Design review of a nanobody against quinol monooxygenase YgiN

The target was the quinol monooxygenase YgiN from Actinomycetota. Its site was mostly helical, with contributions from strands and a loop, and mixed hydrophobic side chains with polar ones.

Target sequence: MYAVLGVWEMDPARDEAQQSALEGIVAGVSQLPGLVKGYWSDYEDPGRSHTFIVFSDRDAAVAFADNVRGNAENQTRSGVRNISLDIVAVKATT

Starting nanobody (VHH): QVQLQESGGGLVQAGGSLRLSCAASGRTFSDLNMGWFRQAPGKEREFVTAIDAAAIFTNYADSVKGRFTISRDNAKNTAYLQMNSLKPEDTAVYYCAGISYRDGYNGKKKWYWGQGTQVTVSS

Co-folded model of the target and the binder:
């Protein structure tokens, strides 16, 4: 299994809109080929979040990461910035 | 509630390009997931593409990948569909859709639809 690990920055004053956006993001990701599990988390810093999205194989993780990277201009226009995006091999789970 | 209005449809030759716009009014655009659907005569409405409210991820039907690009501008309350390398098979009425999880009832999302704009691709 491979995961895409993201750190995100967004405007903390838009919490209400971010919650509605998050539900749609989760729904869309849940339909992706090879999806195993996803975790959307907040840091204690306002407006900073973390995503850990697990896929069954590396090609699925790469396709998702490439999609996300291709949307940088759209993200900027939506008040969201990707700080980092990494693909990692999942070595163990519980 | 949200009102959606498409524009930019028309007649174009095969291999050409068109850009559709979907303007939203009535409430906050920035919390809607946006999508484009199309319906050719005698066929069911089919999914073309979608972009989430934060623009983190985009999704495309296989038939349009590499040719169509969805984008959004939350400051302008507008979503766009750039259509390149158009084929006669792309001829359809194109509908803008907005999806709200905030406006839904009983855990169900709420869909908003535009009136549609005709795209005709001649050979």
């Amino acid at each position: 299994m491979y995961a895409v690990l993201g750190v995100w920055e967004m405007d903390p004053a838009r919490d209400e809109a971010q919650q509605s956006a998050l539900e749609g993001i989760v729904a869309g990701v849940s339909q992706l080929p090879g999806l195993v599990k996803g975790y959307w988390s907040d840091y204690e810093d306002p407006g900073r979040s973390h995503t850990f999205i697990v896929f069954s194989d590396r090609d699925a993780a790469v396709a998702f990461a490439d999609n996300v990277r291709g949307n940088a201009e759209n993200q900027t226009r939506s008040g969201v910035r990707n700080i980092s995006l990494d693909i990692v091999a999942v070595k163990a789970t519980t | 509630q949200v009102q959606l209005q498409e524009s930019g449809g028309g007649l174009v030759q095969a291999g050409g390009s068109l850009r559709l716009s979907c303007a939203a009014s009535g409430r906050t655009f920035s919390d809607l997931n946006m999508g484009w659907f199309r319906q050719a005569p005698g066929k069911e409405r089919e999914f073309v593409t979608a972009i989430d409210a934060a623009a983190i991820f985009t999704n495309y039907a296989d038939s349009v990948k590499g040719r169509f690009t969805i984008s959004r501008d939350n400051a302008k309350n507008t979503a766009y569909l750039q259509m390149n390398s158009l084929k006669p098979e792309d001829t359809a009425v194109y509908y803008c859709a907005g999806i709200s999880y905030r406006d839904g009832y009983n855990g169900k999302k709420k869909w908003y639809w535009g009136q549609g704009t005709q795209v005709t691709v001649s050979s």

All structures and outcomes described here were computational predictions, and none came from an assay. Residues are numbered sequentially along each chain, not by an antibody convention. Each step made one substitution in the parent sequence, meaning the best design up to that point.

1. Proline was tried in place of Thr58 in CDR2, which hydrogen-bonded to target Asn67 and Asn71. The variant ranked lower and was dropped. It had no reliable pose, possibly because proline lacks both the hydroxyl and the backbone NH that threonine can offer these asparagines.

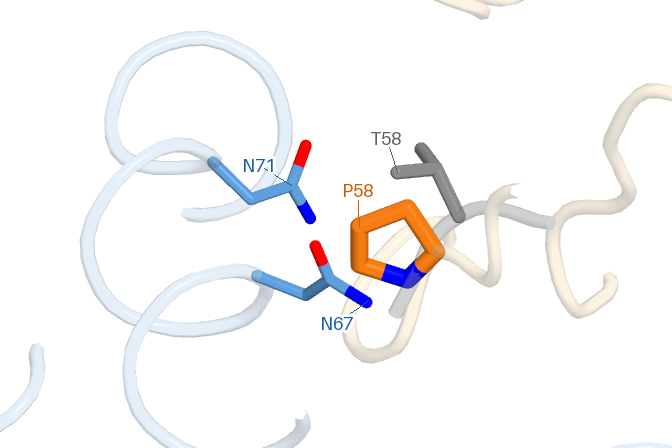
Proline (new, orange) in place of Thr58 (old, gray), with target Asn67 and Asn71 (blue). These views use one predicted model apiece and draw its polar contacts as dashes; a bond that most other predictions lack is treated as absent in the text.

2. Leucine went in place of Phe57 in CDR2, which rested against target Leu32, Phe64 and Asn67. This design was predicted to bind far more tightly and became the parent sequence. Leucine kept those partners and added target Val29. Elsewhere, the backbone of binder Ile56 gained a hydrogen bond to target Asn71, while binder Ser30 lost one to target Arg14. The smaller, branched side chain probably fitted this hydrophobic patch better than a flat ring.

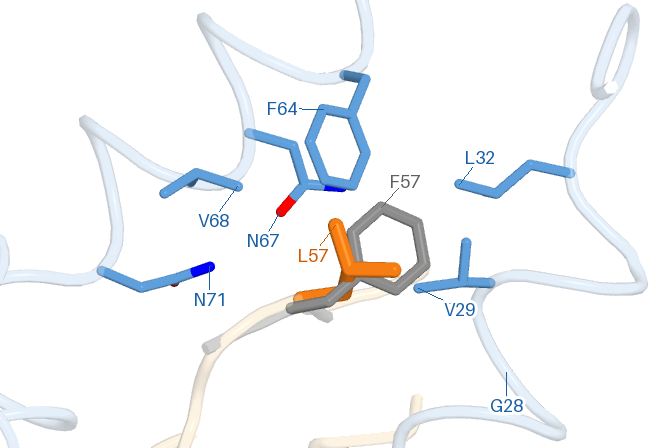
Leucine in place of Phe57, with target Val29, Leu32, Phe64 and Asn67.

3. Histidine was put in place of the new Leu57, which touched target Val29, Leu32, Phe64 and Asn67. It scored far below the parent sequence. No dependable complex emerged, and the likely cost was burying a polar ring among mostly nonpolar neighbours.

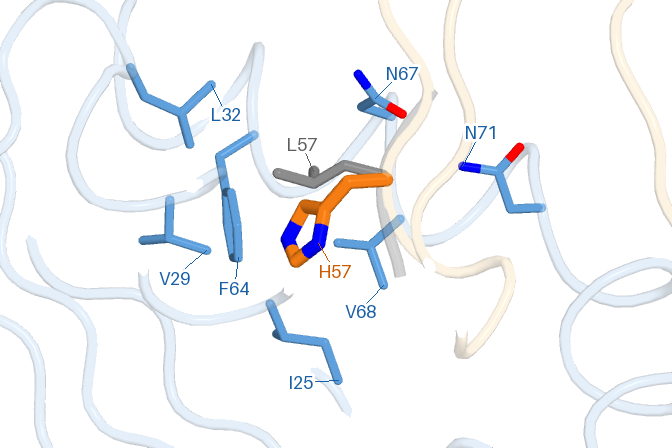
Histidine in place of Leu57, overlaid on the parent pose with target Val29, Leu32, Phe64 and Asn67.

4. Serine was tried in place of Ala55 in CDR2, which lay against target Asn74 and Gln75 and made a backbone hydrogen bond to the latter. The ranking was essentially unchanged, and alanine stayed. Serine kept these contacts and added hydrogen bonds to target Ser78 and the backbone of target Asn74, which may only have repaid the cost of taking its hydroxyl out of water.

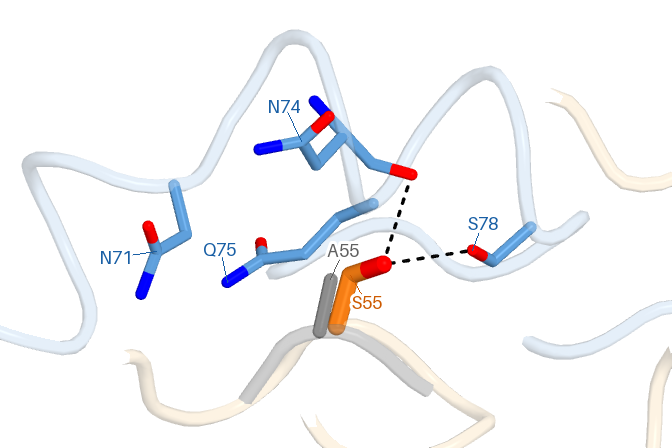
Serine in place of Ala55, with target Asn74, Gln75 and Ser78.

5. Lysine went in place of the same Ala55, beside target Asn74 and Gln75. The predicted effect was strongly negative. The nanobody could not be placed with confidence, suggesting that a space that took alanine or serine could not accommodate a long, charged chain.

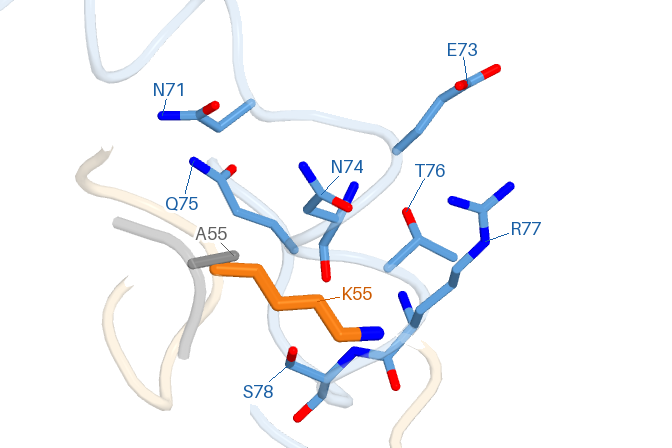
Lysine in place of Ala55, overlaid on the parent pose with target Asn74, Gln75, Arg77 and Ser78.

6. Arginine was put in place of Ser100, a CDR3 residue with no consistent target contact. The variant ranked higher and became the parent sequence. Arginine only grazed target Ser20, but the backbones of binder Tyr101 and Arg102 gained hydrogen bonds to that serine, and Arg102 came against target Glu23. The benefit may therefore have been indirect, through the positioning of the loop.

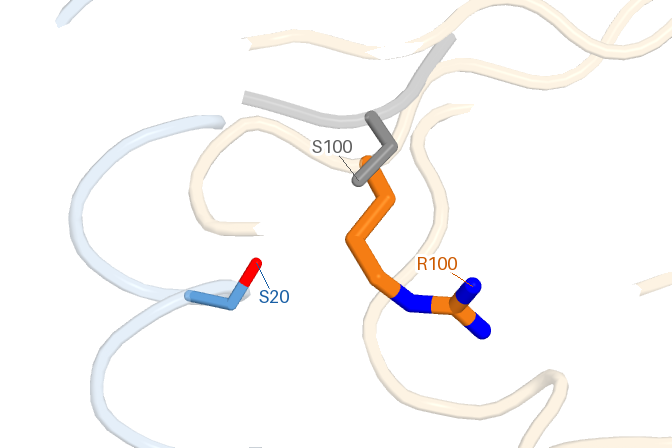
Arginine in place of Ser100, with target Ser20.

7. Proline went in place of Gly107, another CDR3 residue without a lasting target contact. The result was a far poorer predicted binder, with an uncertain pose. Contacts did not explain this, though the loop may need a backbone shape that glycine allows and proline forbids.

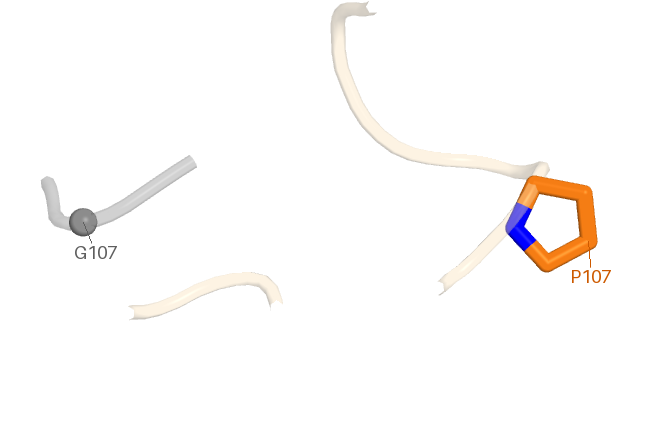
Proline in place of Gly107, overlaid on the parent pose with no target residue near enough to draw.

8. Glycine was tried in place of Tyr101 in CDR3, which lay across target Glu23, Gly24 and Ala27 and bonded through its backbone to target Ser20. The design ranked far lower and had no well-defined pose. Removing the ring probably uncovered this stretch of helix, and glycine may also have loosened the loop.

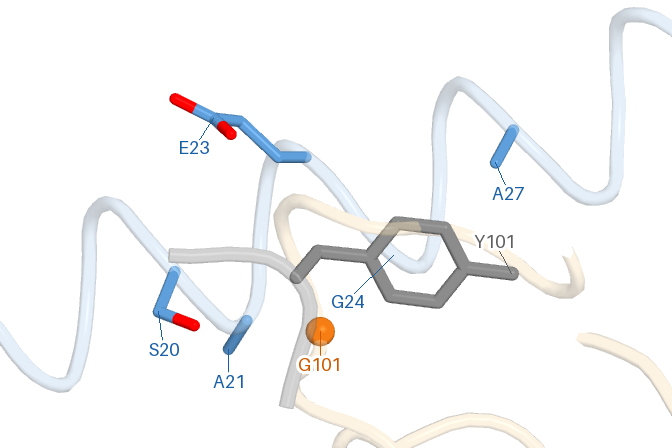
Glycine in place of Tyr101, overlaid on the parent pose with target Ser20, Glu23, Gly24 and Ala27.

9. Serine was put in place of Ile56 in CDR2, which contacted target Trp8 and Ile25 and made a backbone hydrogen bond to target Asn71. The variant was predicted to bind far more weakly. Its placement was unreliable, presumably because a small polar group could not fill the hydrophobic space that isoleucine had occupied.

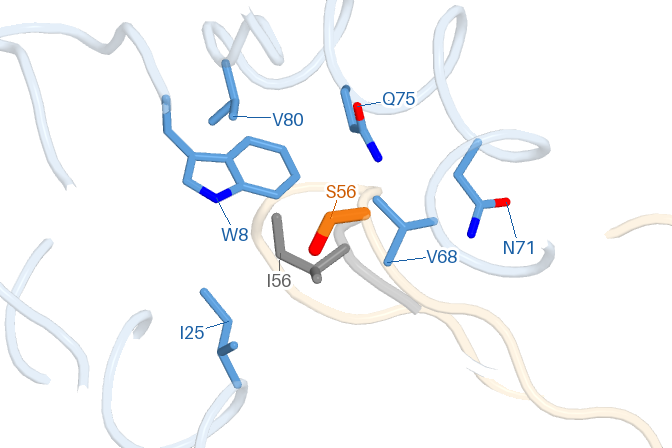
Serine in place of Ile56, overlaid on the parent pose with target Trp8, Ile25 and Asn71.

10. Serine went in place of Asp31 in CDR1, which touched target Ala17, Ser20 and Ala21. It scored about level with the parent sequence and was not adopted. Serine kept the contacts with target Ala17 and Ser20. In CDR3, binder Arg102 lost its hold on target Ser20 and Glu23, while the backbone of binder Gly104 bonded to that glutamate and binder Tyr105 reached target Val26. These gains and losses may have cancelled.

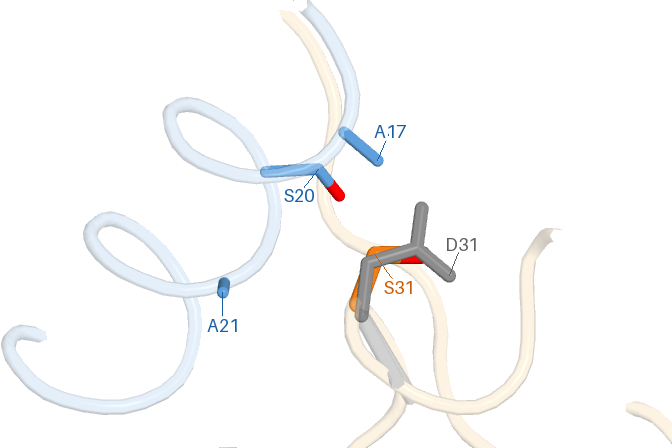
Serine in place of Asp31, with target Ala17, Ser20 and Ala21.

11. Aspartate was tried in place of Asn33 in CDR1, which sat against target Gly24 and hydrogen-bonded to its backbone. The predicted effect was large and negative, leaving no trustworthy pose. Asparagine can donate a hydrogen bond to a backbone carbonyl, whereas the similarly shaped but charged aspartate cannot, which plausibly accounted for the loss.

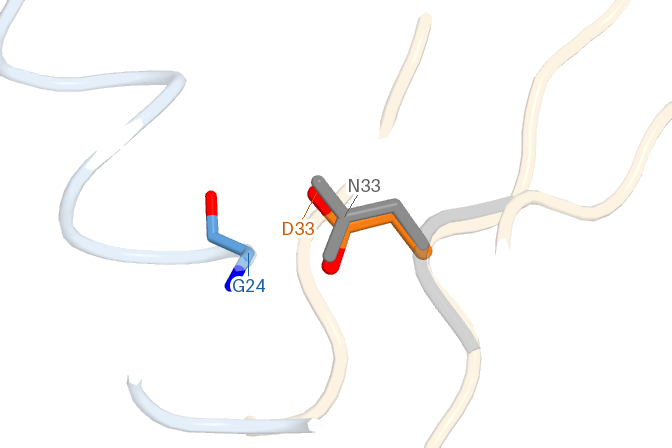
Aspartate in place of Asn33, overlaid on the parent pose with target Gly24.

12. Glutamine was put in place of Ala53 in CDR2, which met target Ala21. This design scored far below the parent sequence. Its contacts could not be assigned reliably, but the close approach of two alanines probably left no room for a longer side chain.

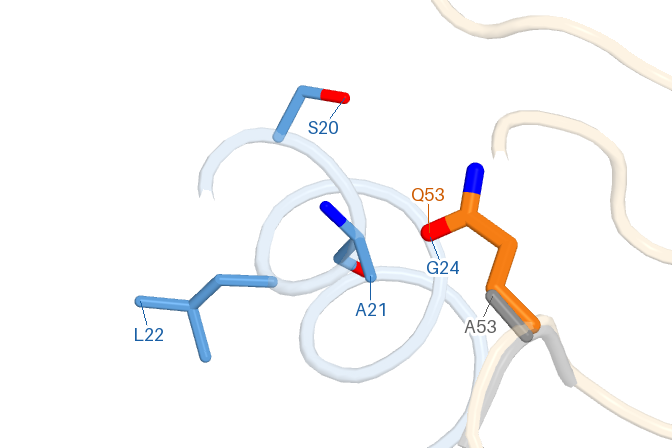
Glutamine in place of Ala53, with target Ser20, Ala21, Leu22 and Gly24.

13. Serine went in place of binder Leu57, next to target Val29, Leu32, Phe64 and Asn67. The variant was a much poorer predicted binder, without a convincing pose. Together with the histidine of step 3, this pointed to a need for nonpolar bulk here.

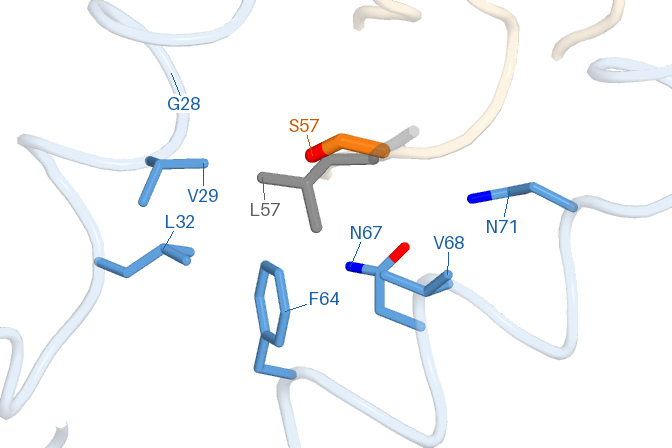
Serine in place of Leu57, overlaid on the parent pose with target Val29, Leu32, Phe64 and Asn67.

14. Isoleucine was tried in place of binder Ala53, opposite target Ala21. It ranked far lower, and the arrangement of the complex was uncertain. Since a hydrophobic replacement fared poorly, as polar glutamine had, size seemed the likelier limit than polarity.

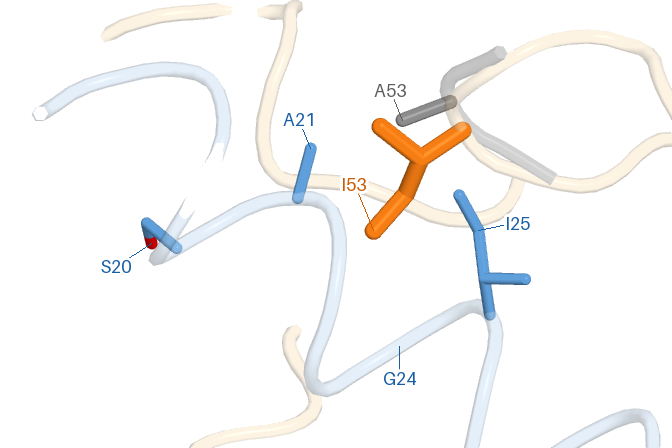
Isoleucine in place of Ala53, with target Ser20, Ala21, Gly24 and Ile25.

15. Leucine was put in place of Ser30 in CDR1, which only brushed target Ala21. The design was predicted to bind much more weakly and had no secure placement. So faint a contact did not explain the result, although an effect on the shape of CDR1 was possible.

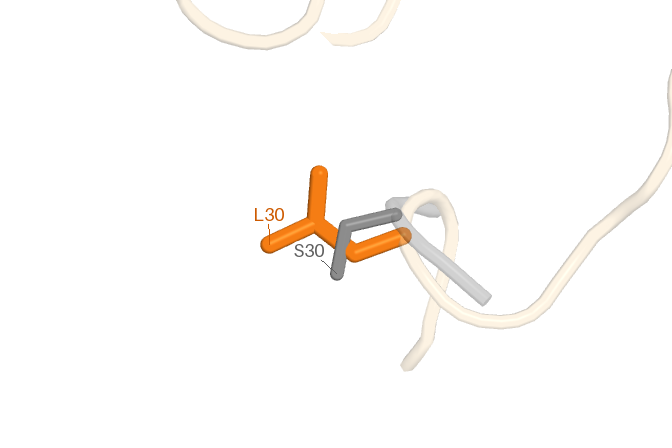
Leucine in place of Ser30, overlaid on the parent pose with no target residue near enough to draw.

16. Proline went in place of binder Leu57, at its contact with target Val29, Leu32, Phe64 and Asn67. The predicted effect was strongly negative, and no clear binding mode emerged. Although nonpolar, proline probably lacked the reach of leucine and may have distorted the CDR2 backbone.

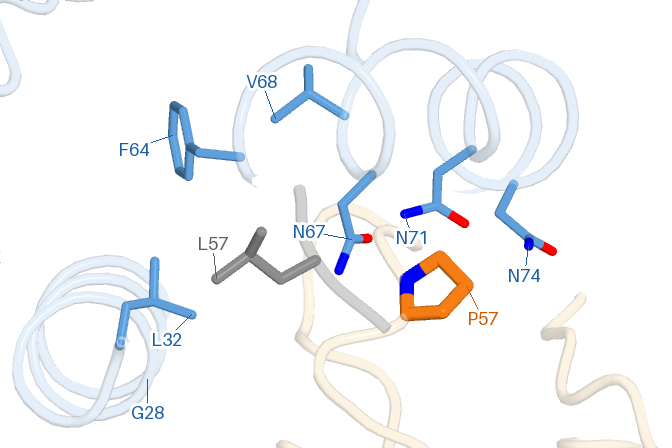
Proline in place of Leu57, overlaid on the parent pose with target Leu32, Phe64 and Asn67.

17. Tryptophan was tried in place of Asp52 in CDR2, which leaned on target Ile25. The variant scored far below the parent sequence and could not be positioned reliably. A hydrophobic partner might suit isoleucine in principle, but the indole was probably too large for the space against this helix.

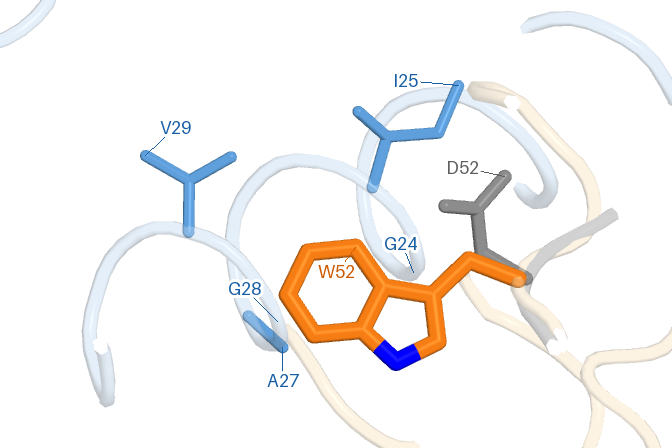
Tryptophan in place of Asp52, overlaid on the parent pose with target Gly24, Ile25 and Gly28.

18. Alanine was put in place of binder Tyr101, which covered target Glu23, Gly24 and Ala27 and made a backbone hydrogen bond to target Ser20. The design ranked much lower, with its pose in doubt. Alanine does not loosen a backbone as glycine does, so the missing tyrosine side chain was the likelier cause both here and in step 8.

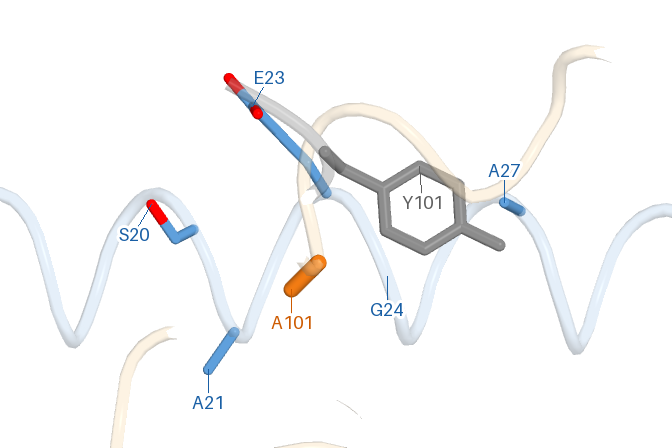
Alanine in place of Tyr101, with target Ser20, Glu23, Gly24 and Ala27.

19. Leucine went in place of Ala54 in CDR2, which touched target Ile25. This was a better predicted binder, and the substitution was kept. Leucine retained that contact and extended to target Val80 on a strand, while binder Tyr101 lost its backbone hydrogen bond to target Ser20. The added hydrophobic burial apparently outweighed that loss.

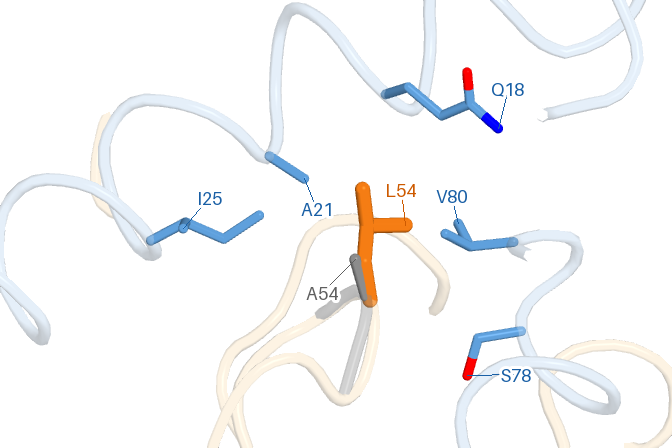
Leucine in place of Ala54, with target Ala21, Ile25, Ser78 and Val80.

The design from step 19 was the best overall. It carried leucine in place of Phe57, arginine in place of Ser100 and leucine in place of Ala54. It ranked far higher than the starting nanobody, and its interface was predicted with confidence.

Final sequence: QVQLQESGGGLVQAGGSLRLSCAASGRTFSDLNMGWFRQAPGKEREFVTAIDALAILTNYADSVKGRFTISRDNAKNTAYLQMNSLKPEDTAVYYCAGIRYRDGYNGKKKWYWGQGTQVTVSS

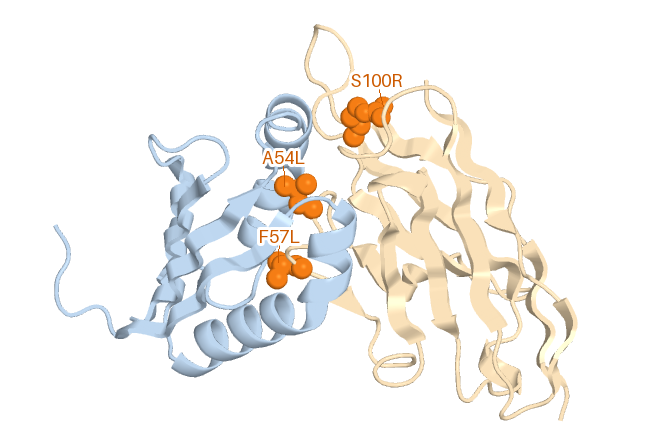
The whole final complex, with the target in pale blue, the binder in pale orange and the side chains that differ from the start as orange spheres.

The predictions favored an interface carried mainly by CDR2, with branched hydrophobic side chains at three binder positions: Leu54 against target Ile25 and Val80, Ile56 against target Trp8 and Ile25, and Leu57 against target Val29, Leu32 and Phe64. Beside them they favored small residues, alanine at binder position 53 and alanine or serine at 55. Around this core, they favored keeping the hydrogen bonds from binder Thr58 to target Asn67 and Asn71 and from binder Asn33 to the backbone of target Gly24.

In CDR3, the preferred residues were Tyr101, covering the target helix from Glu23 to Ala27, and Arg100, which probably acted through the loop. Binder position 31 accepted either aspartate or serine. The final model also held a salt bridge from binder Arg102 to target Glu23 and framework contacts with target Asn74, Arg77 and Ser78, though the binder residues involved were never varied.

The substitutions that the predictions disfavored in the binder were polar residues at 56 or 57, larger side chains at 53, lysine at 55, tryptophan at 52, leucine at 30, aspartate at 33, small residues at 101, and proline at 57, 58 or 107.